# Design review: a minibinder for an Actinomadura GntR family regulator

The target is a GntR family transcriptional regulator from Actinomadura, or possibly one domain of it, and the binder has 81 residues. All structures and binding effects described here are predicted by computer, and none has been measured in a laboratory.

Target sequence: MLITIDETLNIPLADQIAAAVRGAVIRGDFAPGDRLPPAREVATALGVNLHTVLRGYQQLREEGLVDMRRGRATTIAASADAAGLAITEHIRSLVDLARRSGLDEHDLHTAISRAFGTT

Starting design: GVKVSNHPPDWGARIRYALPDPDAKGKVIAVGALRNPEEGKYALVLVEEGEEPVYIEFDDEEEFLRVEREKSREVERRAAQ

The starting design lays its second strand alongside the target's N-terminal strand. Binder R14, R16 and A18 form backbone hydrogen bonds with target E7, I5 and I3, respectively, while binder Y17 rests against target L2 and T4. Further along, binder P20 meets target P37. Binder A18, I29, V47 and P53 lie against the target helix spanning E41 to L46.

Every mutation is in the binder. Each variant is built from the working design, the best so far, and compared with it.

## The paired strand and the loop before it

Benchmarked against the starting design, the R16K, Y17L, L19Q variant ranks lower for predicted binding. It has no reliable bound structure. Binder R16 originally forms a salt bridge with target E7 and a hydrogen bond to the backbone of target L46, and the shorter lysine may struggle to do both. However, the ring at 17 also goes, as does a leucine grazing target M1, so the cause is unresolved.

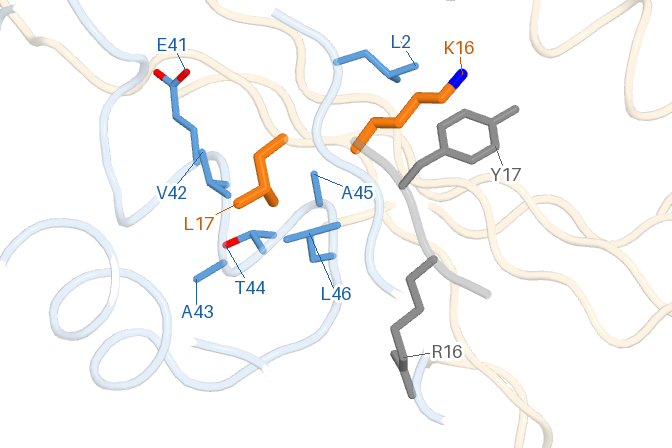
R16K and Y17L, laid onto the earlier design's pose near target L2, A45 and L46, with old side chains gray, new ones orange and target residues blue. These views use one predicted model apiece and draw its polar contacts as dashes; only those that persist from model to model count as bonds in the text.

Once A13R and P22A are introduced, the design becomes a weaker binder in the prediction, with no dependable placement. Binder A13 only brushes target E7, and binder P22 has no lasting contact, so the contacts do not explain the loss.

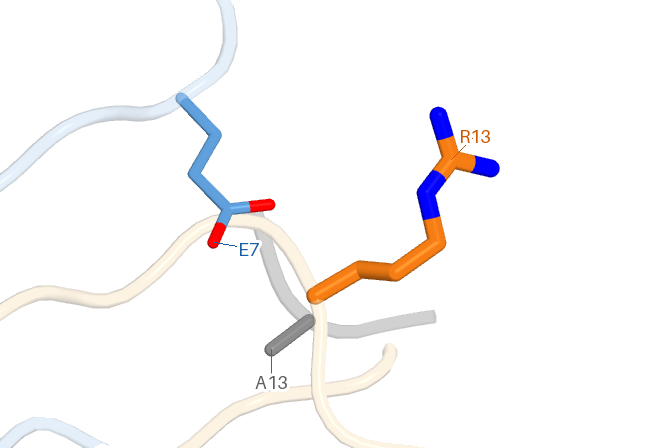
A13R beside target E7.

P20F renders the binder far more potent at binding the target, as modelled. Proline meets only target P37, whereas phenylalanine reaches target I3, P37, V42 and A45. It also supplies the backbone NH that proline lacks, and a hydrogen bond forms with target M1. Binder V45 gains contact with target T44 and A45 too. Longer strand pairing and a filled hydrophobic pocket probably both contribute. This becomes the working design.

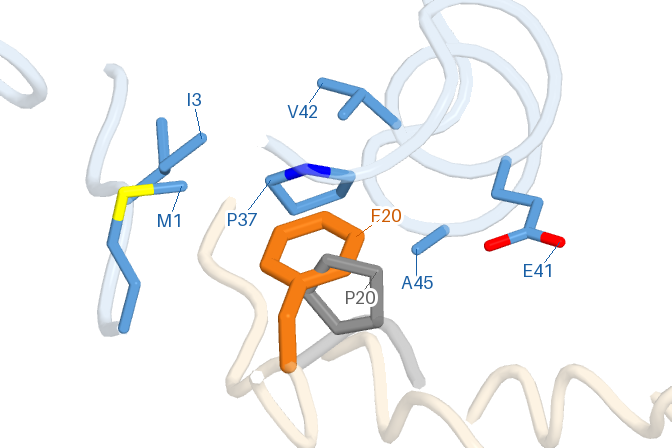
P20F among target M1, I3, P37, V42 and A45.

Against this working design, the Y17F, A18S, L19K variant ranks far lower for predicted binding and cannot be placed reliably. Serine brings a hydroxyl to where binder A18 sits against target A45 and L46, plausibly a poor match. The other mutations alter side chains touching target L2 and could share the blame.

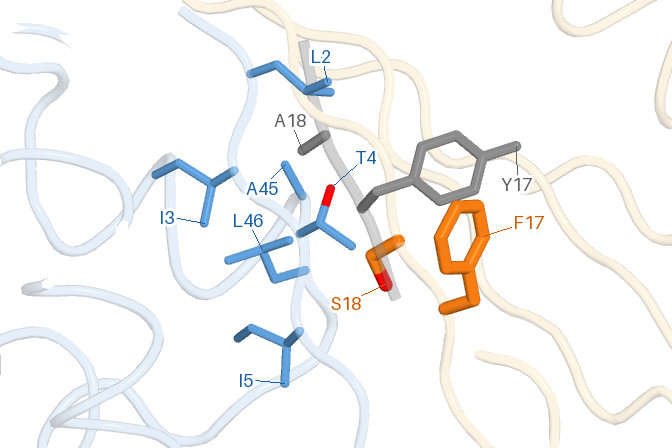
A18S and Y17F, laid onto the earlier design's pose near target L2, T4, A45 and L46.

With R14Y, R16W and V45T, the design is expected to become a much weaker binder, and its position is uncertain. Tryptophan cannot reproduce the salt bridge from binder R16 to target E7. Tyrosine replaces an arginine lying on target T8, and threonine adds polarity against target T44 and A45. These effects cannot be separated.

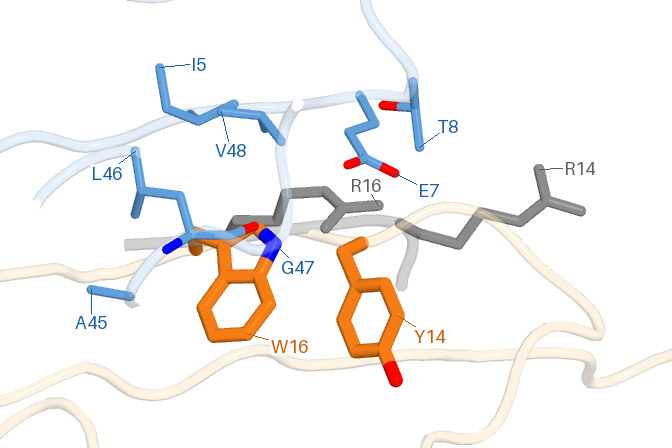
R16W and R14Y near target I5, E7, T8 and L46.

Together, Y17F, F20D and I29V leave the binder far less potent in the prediction, without a trustworthy bound structure. Aspartate puts a charge where binder F20 fills the hydrophobic pocket, making it the likeliest culprit. The lost tyrosine hydroxyl and the trimming of binder I29, which hardly meets target E41, are not tested alone.

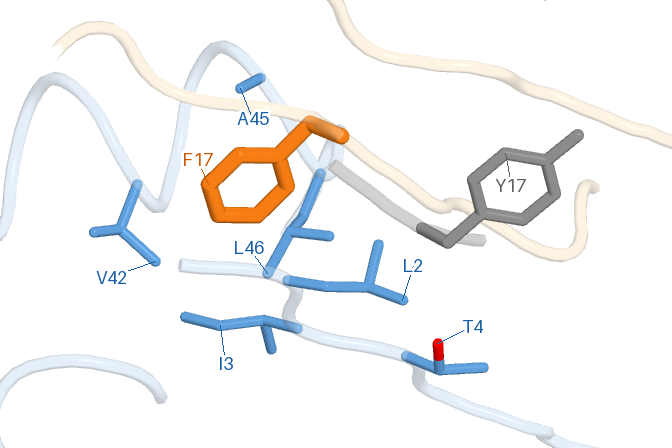
Y17F, laid onto the earlier design's pose near target L2, I3 and T4.

## The helix face and the pocket beside it

The Y17T, L34F, V45F variant ranks far below the working design for predicted binding. Threonine keeps contact with target L2 but loses T4. Binder F34 touches target G47 as well as L46, binder F45 stays on target T44 and A45, and binder P22 picks up target F30. Meanwhile, binder V47 and P53 lose their hold on the helix, suggesting that the added bulk displaces its neighbors.

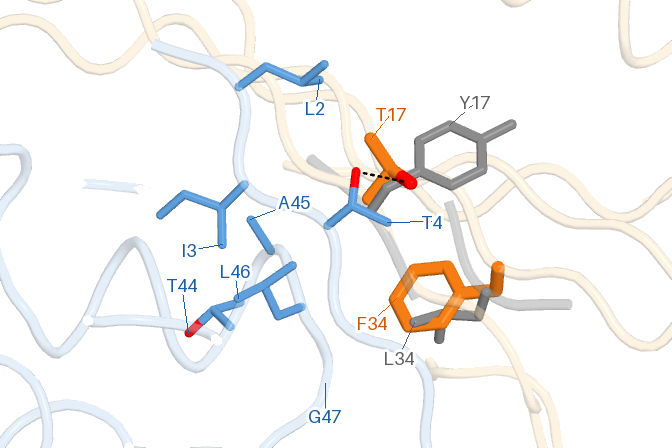
Y17T and L34F near target L2, T4, L46 and G47.

Once F20R is introduced, the design becomes a far weaker predicted binder, with no settled placement. Arginine is large, but its charged tip probably cannot be accommodated among target I3, P37, V42 and A45, where the phenylalanine ring sits. Size alone does not seem to satisfy this pocket.

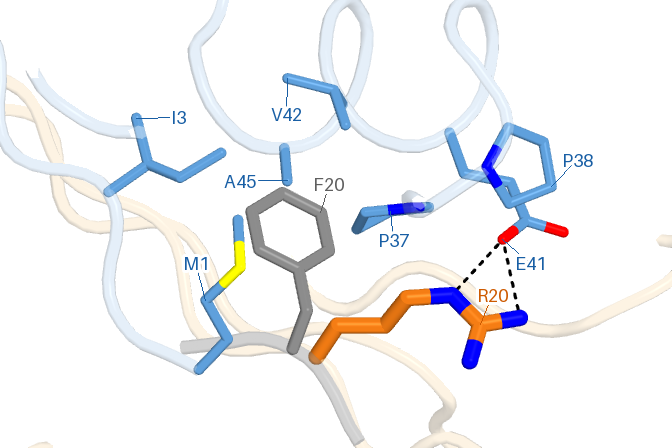
F20R among target I3, P37, V42 and A45.

L34H lowers the binder's computed potency. Histidine keeps leucine's contact with target L46 and adds a hydrogen bond to the backbone of target A45, but binder R16 loses touch with target V48. The new bond may not repay the cost of placing a polar ring against a nonpolar surface.

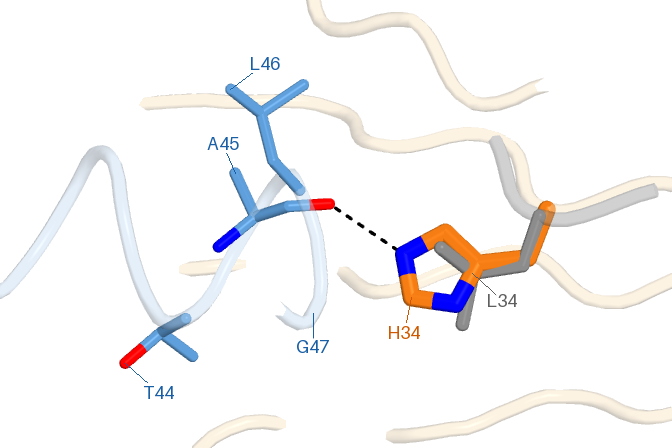
L34H beside target A45 and L46.

## The end of the helix and the neighboring loops

Benchmarked against the working design, R16L ranks far lower for predicted binding, and no reliable complex emerges. Binder R16 bridges to target E7, hydrogen-bonds to the backbone of target L46 and G47, and lies along target L46 and V48. Leucine offers nonpolar contact but none of those side-chain bonds, which suggests that the arginine ties the target's strand and helix end to the binder.

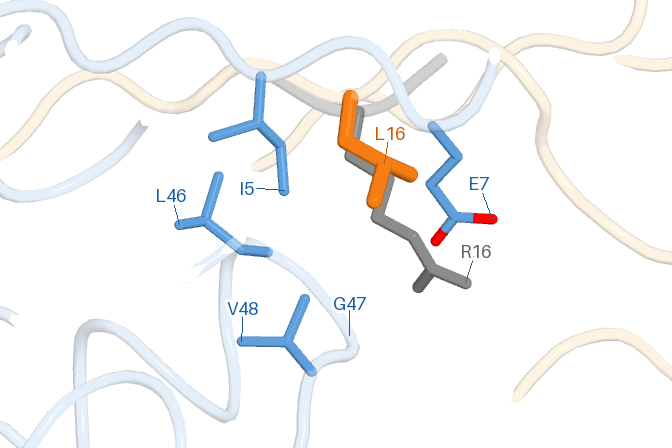
R16L near target I5, E7, L46, G47 and V48.

With R14W and L34A, the design becomes a weaker binder in the model. Neither new residue holds a steady contact, so the backbone bond to target E7 and the packing on target T8 and L46 disappear. Binder R16 also slips off target L46 and V48 toward E7. A new contact between binder W11 and target G47 apparently does not compensate.

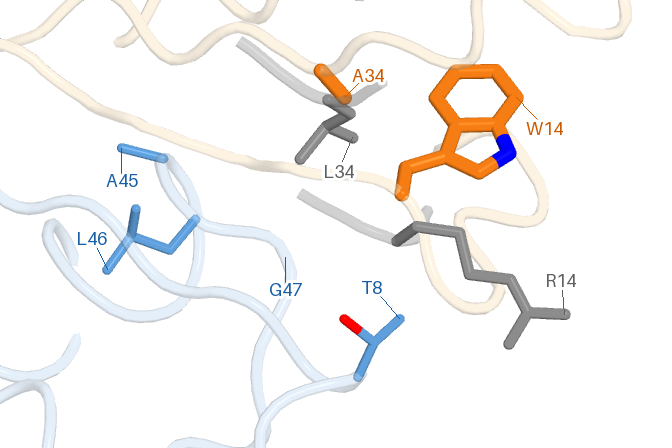
R14W and L34A near target T8, L46 and G47.

A13N renders the binder far less potent by prediction, leaving its placement uncertain. The alanine scarcely reaches target E7, so contacts offer no explanation. The shape of this binder loop may matter, but that is conjecture.

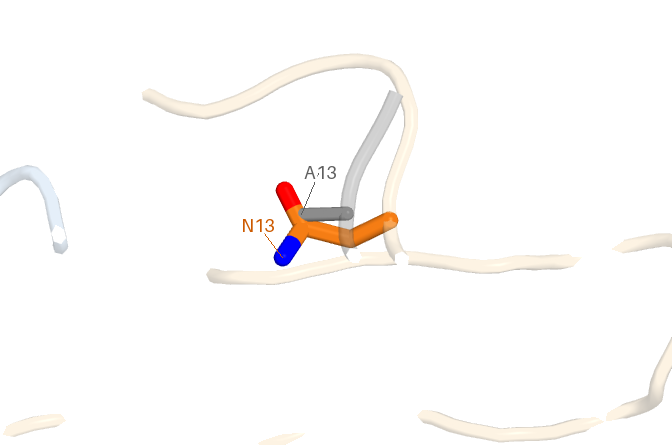
A13N, with no target residue close enough to be drawn.

## Side chains along the strand and around the pocket

The Y17N, A18N, F20V variant ranks lower than the working design for predicted binding. Binder N17 keeps target T4 but loses L2, while binder N18 retains alanine's contacts and adds a hydrogen bond to the backbone of target I3. Valine still pairs with target M1, yet reaches only P37 in the pocket. Binder P22 gains target R35 and P37, and binder D23 bridges to R35, but the underfilled pocket may outweigh these additions.

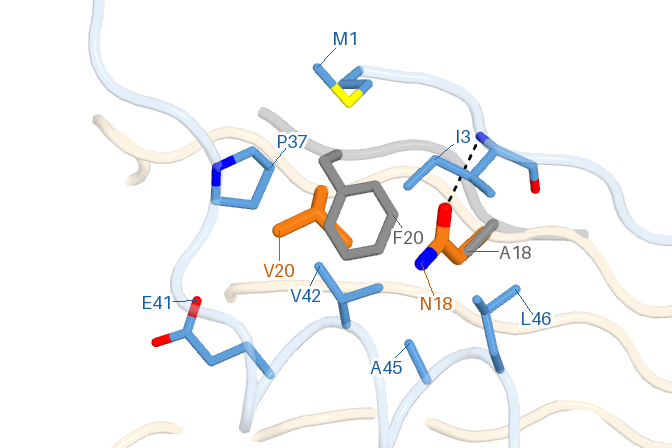
F20V and A18N near target I3, P37, V42, A45 and L46.

Once R14K, Y17E and F20L are introduced, the design becomes a tighter predicted binder. Lysine keeps the backbone bond to target E7 but leaves T8. Glutamate gives up target L2 and hydrogen-bonds to target T4. Leucine keeps the bond to target M1 and contacts with I3, P37 and V42, losing only A45, so the pocket seems not to require a ring. Binder I15 also gains target D6. No single mutation can be credited, and all three enter the working design.

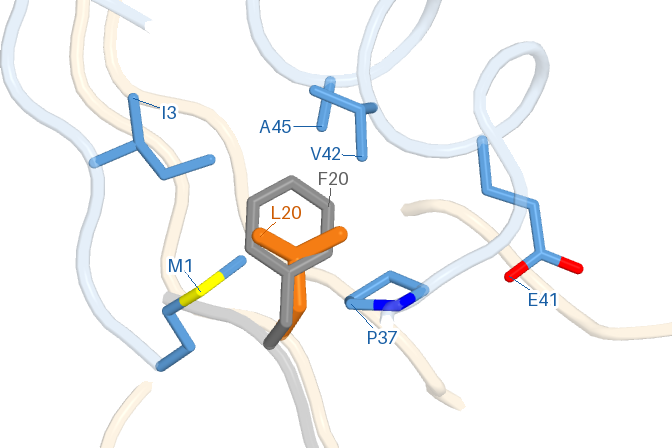
F20L among target M1, I3, P37 and V42.

I15M with A30L makes the binder far less potent, as computed. Methionine only skims target I5 and D6, where isoleucine sits against D6. Binder A30 hardly reaches target A45, while leucine presses on both A45 and P37. The binder shifts, pulling its A18 off target A45 and its L20 off target V42. The larger residue at 30 may be crowding the pocket.

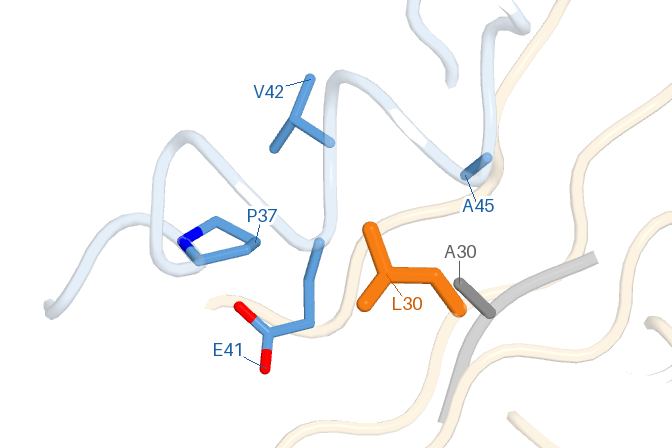
A30L near target P37, V42 and A45.

Compared with the working design, the L19Q, D21K variant ranks higher for predicted binding. Glutamine trades leucine's packing on target L2 for glancing contact with M1 and L2, and lysine just reaches target M1, where aspartate has no steady partner. Elsewhere, binder V28 gains target P38, binder L34 settles on target L46, and binder E49 approaches the like-charged target E41. The gain may therefore be indirect, and the local contacts explain little. Both mutations are carried forward.

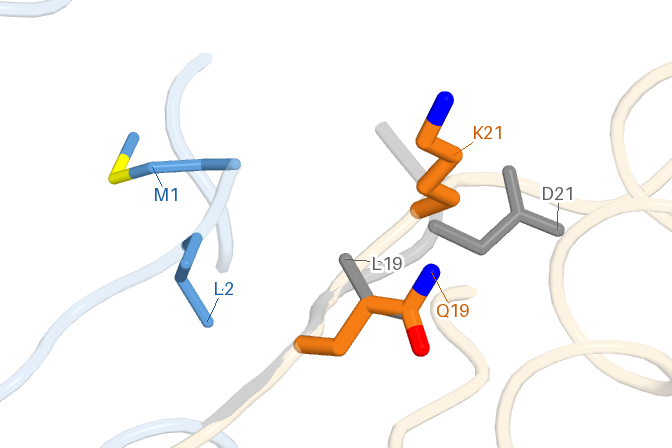
L19Q and D21K beside target M1 and L2.

With K14R and E49K, the design is modelled as a weaker binder. Arginine keeps the backbone bond to target E7 and regains T8. Binder E49 forms a salt bridge with target R35 while lying against target E41, and lysine holds neither contact. Losing the bridge plausibly costs more than removing the like-charge pairing saves, although E49K is not tested alone.

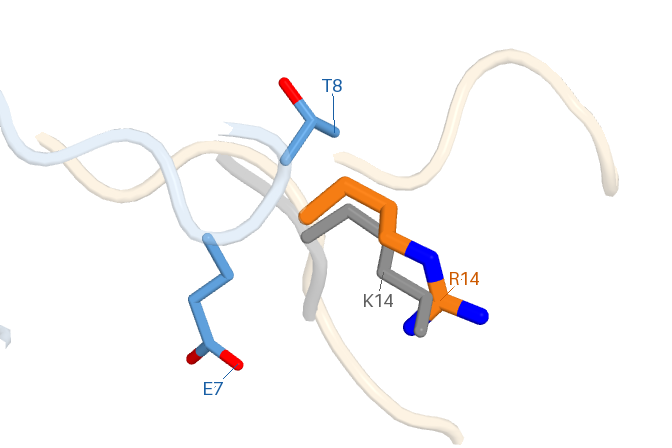
K14R beside target E7 and T8.

L20V and E49L together reduce the binder's predicted potency. Valine again keeps target M1 and P37 but falls short of I3 and V42. Leucine at 49 still touches target E41 but cannot bridge to R35. Either loss could account for the result.

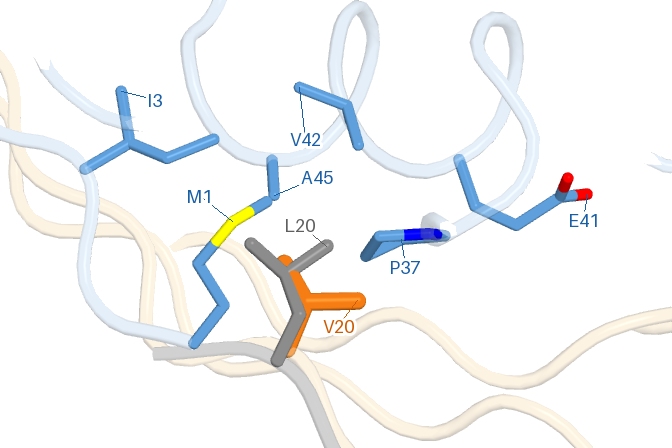
L20V among target M1, I3, P37 and V42.

Benchmarked against the working design, A18L ranks far lower for predicted binding. Leucine keeps alanine's contacts and adds packing on target I3 and V42. However, binder E17 loses its hydrogen bond to target T4, binder L20 trades target V42 for packing on M1, and binder V28 leaves target P38. The larger side chain probably wedges the surfaces apart.

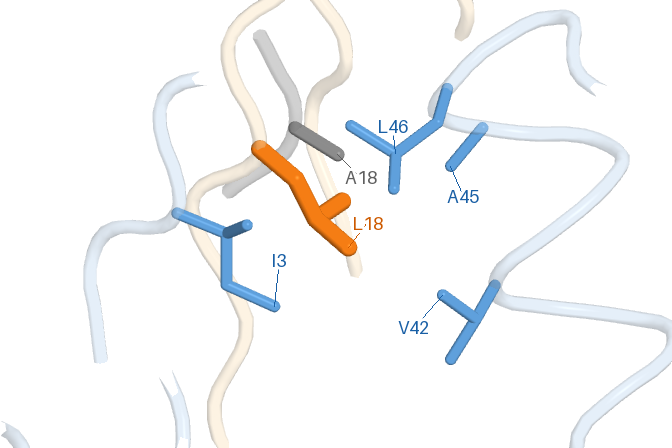
A18L among target I3, V42, A45 and L46.

## What this target asks of a binder

The best design overall carries R14K, Y17E, L19Q, P20L and D21K. It is predicted to bind far better than the starting design, with a confidently modelled interface.

Final design: GVKVSNHPPDWGAKIREAQLKPDAKGKVIAVGALRNPEEGKYALVLVEEGEEPVYIEFDDEEEFLRVEREKSREVERRAAQ

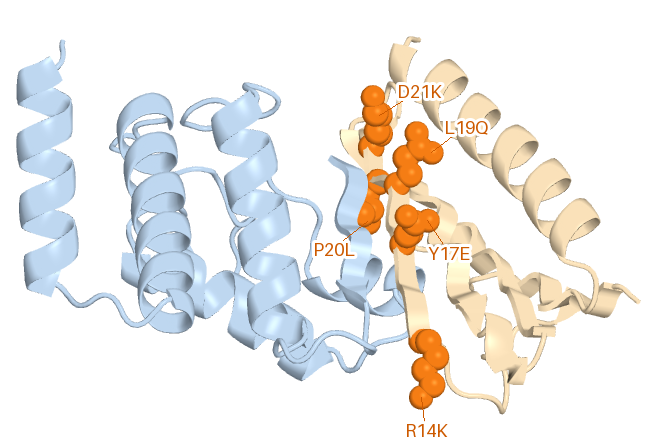
The final complex, with the target pale blue, the binder pale orange and side chains that differ from the start as orange spheres.

The predictions favor a binder strand whose positions 14, 16, 18 and 20 pair backbones with target E7, I5, I3 and M1. Position 16 does best as arginine, reaching target E7 and the backbone of L46 and G47. Position 18 favors a small alanine against the helix. Position 20 calls for a backbone NH and a hydrophobic side chain, such as leucine or phenylalanine, long enough to reach target I3 and V42.

Around that core, the favored design keeps binder V28, L34, V45 and V47 against the target's helix and adjoining loop. Binder E17 facing target T4 and binder E49 facing target R35 look useful, though neither is tested in isolation. Binder K14, Q19 and K21 are likewise supported only in combination.

The predictions argue against charge, proline or a short valine at binder position 20, against replacing binder R16 or A13, and against a polar ring at 34. They also discourage extra bulk at 18 and probably at 30 and 45, where larger side chains coincide with lost contacts nearby.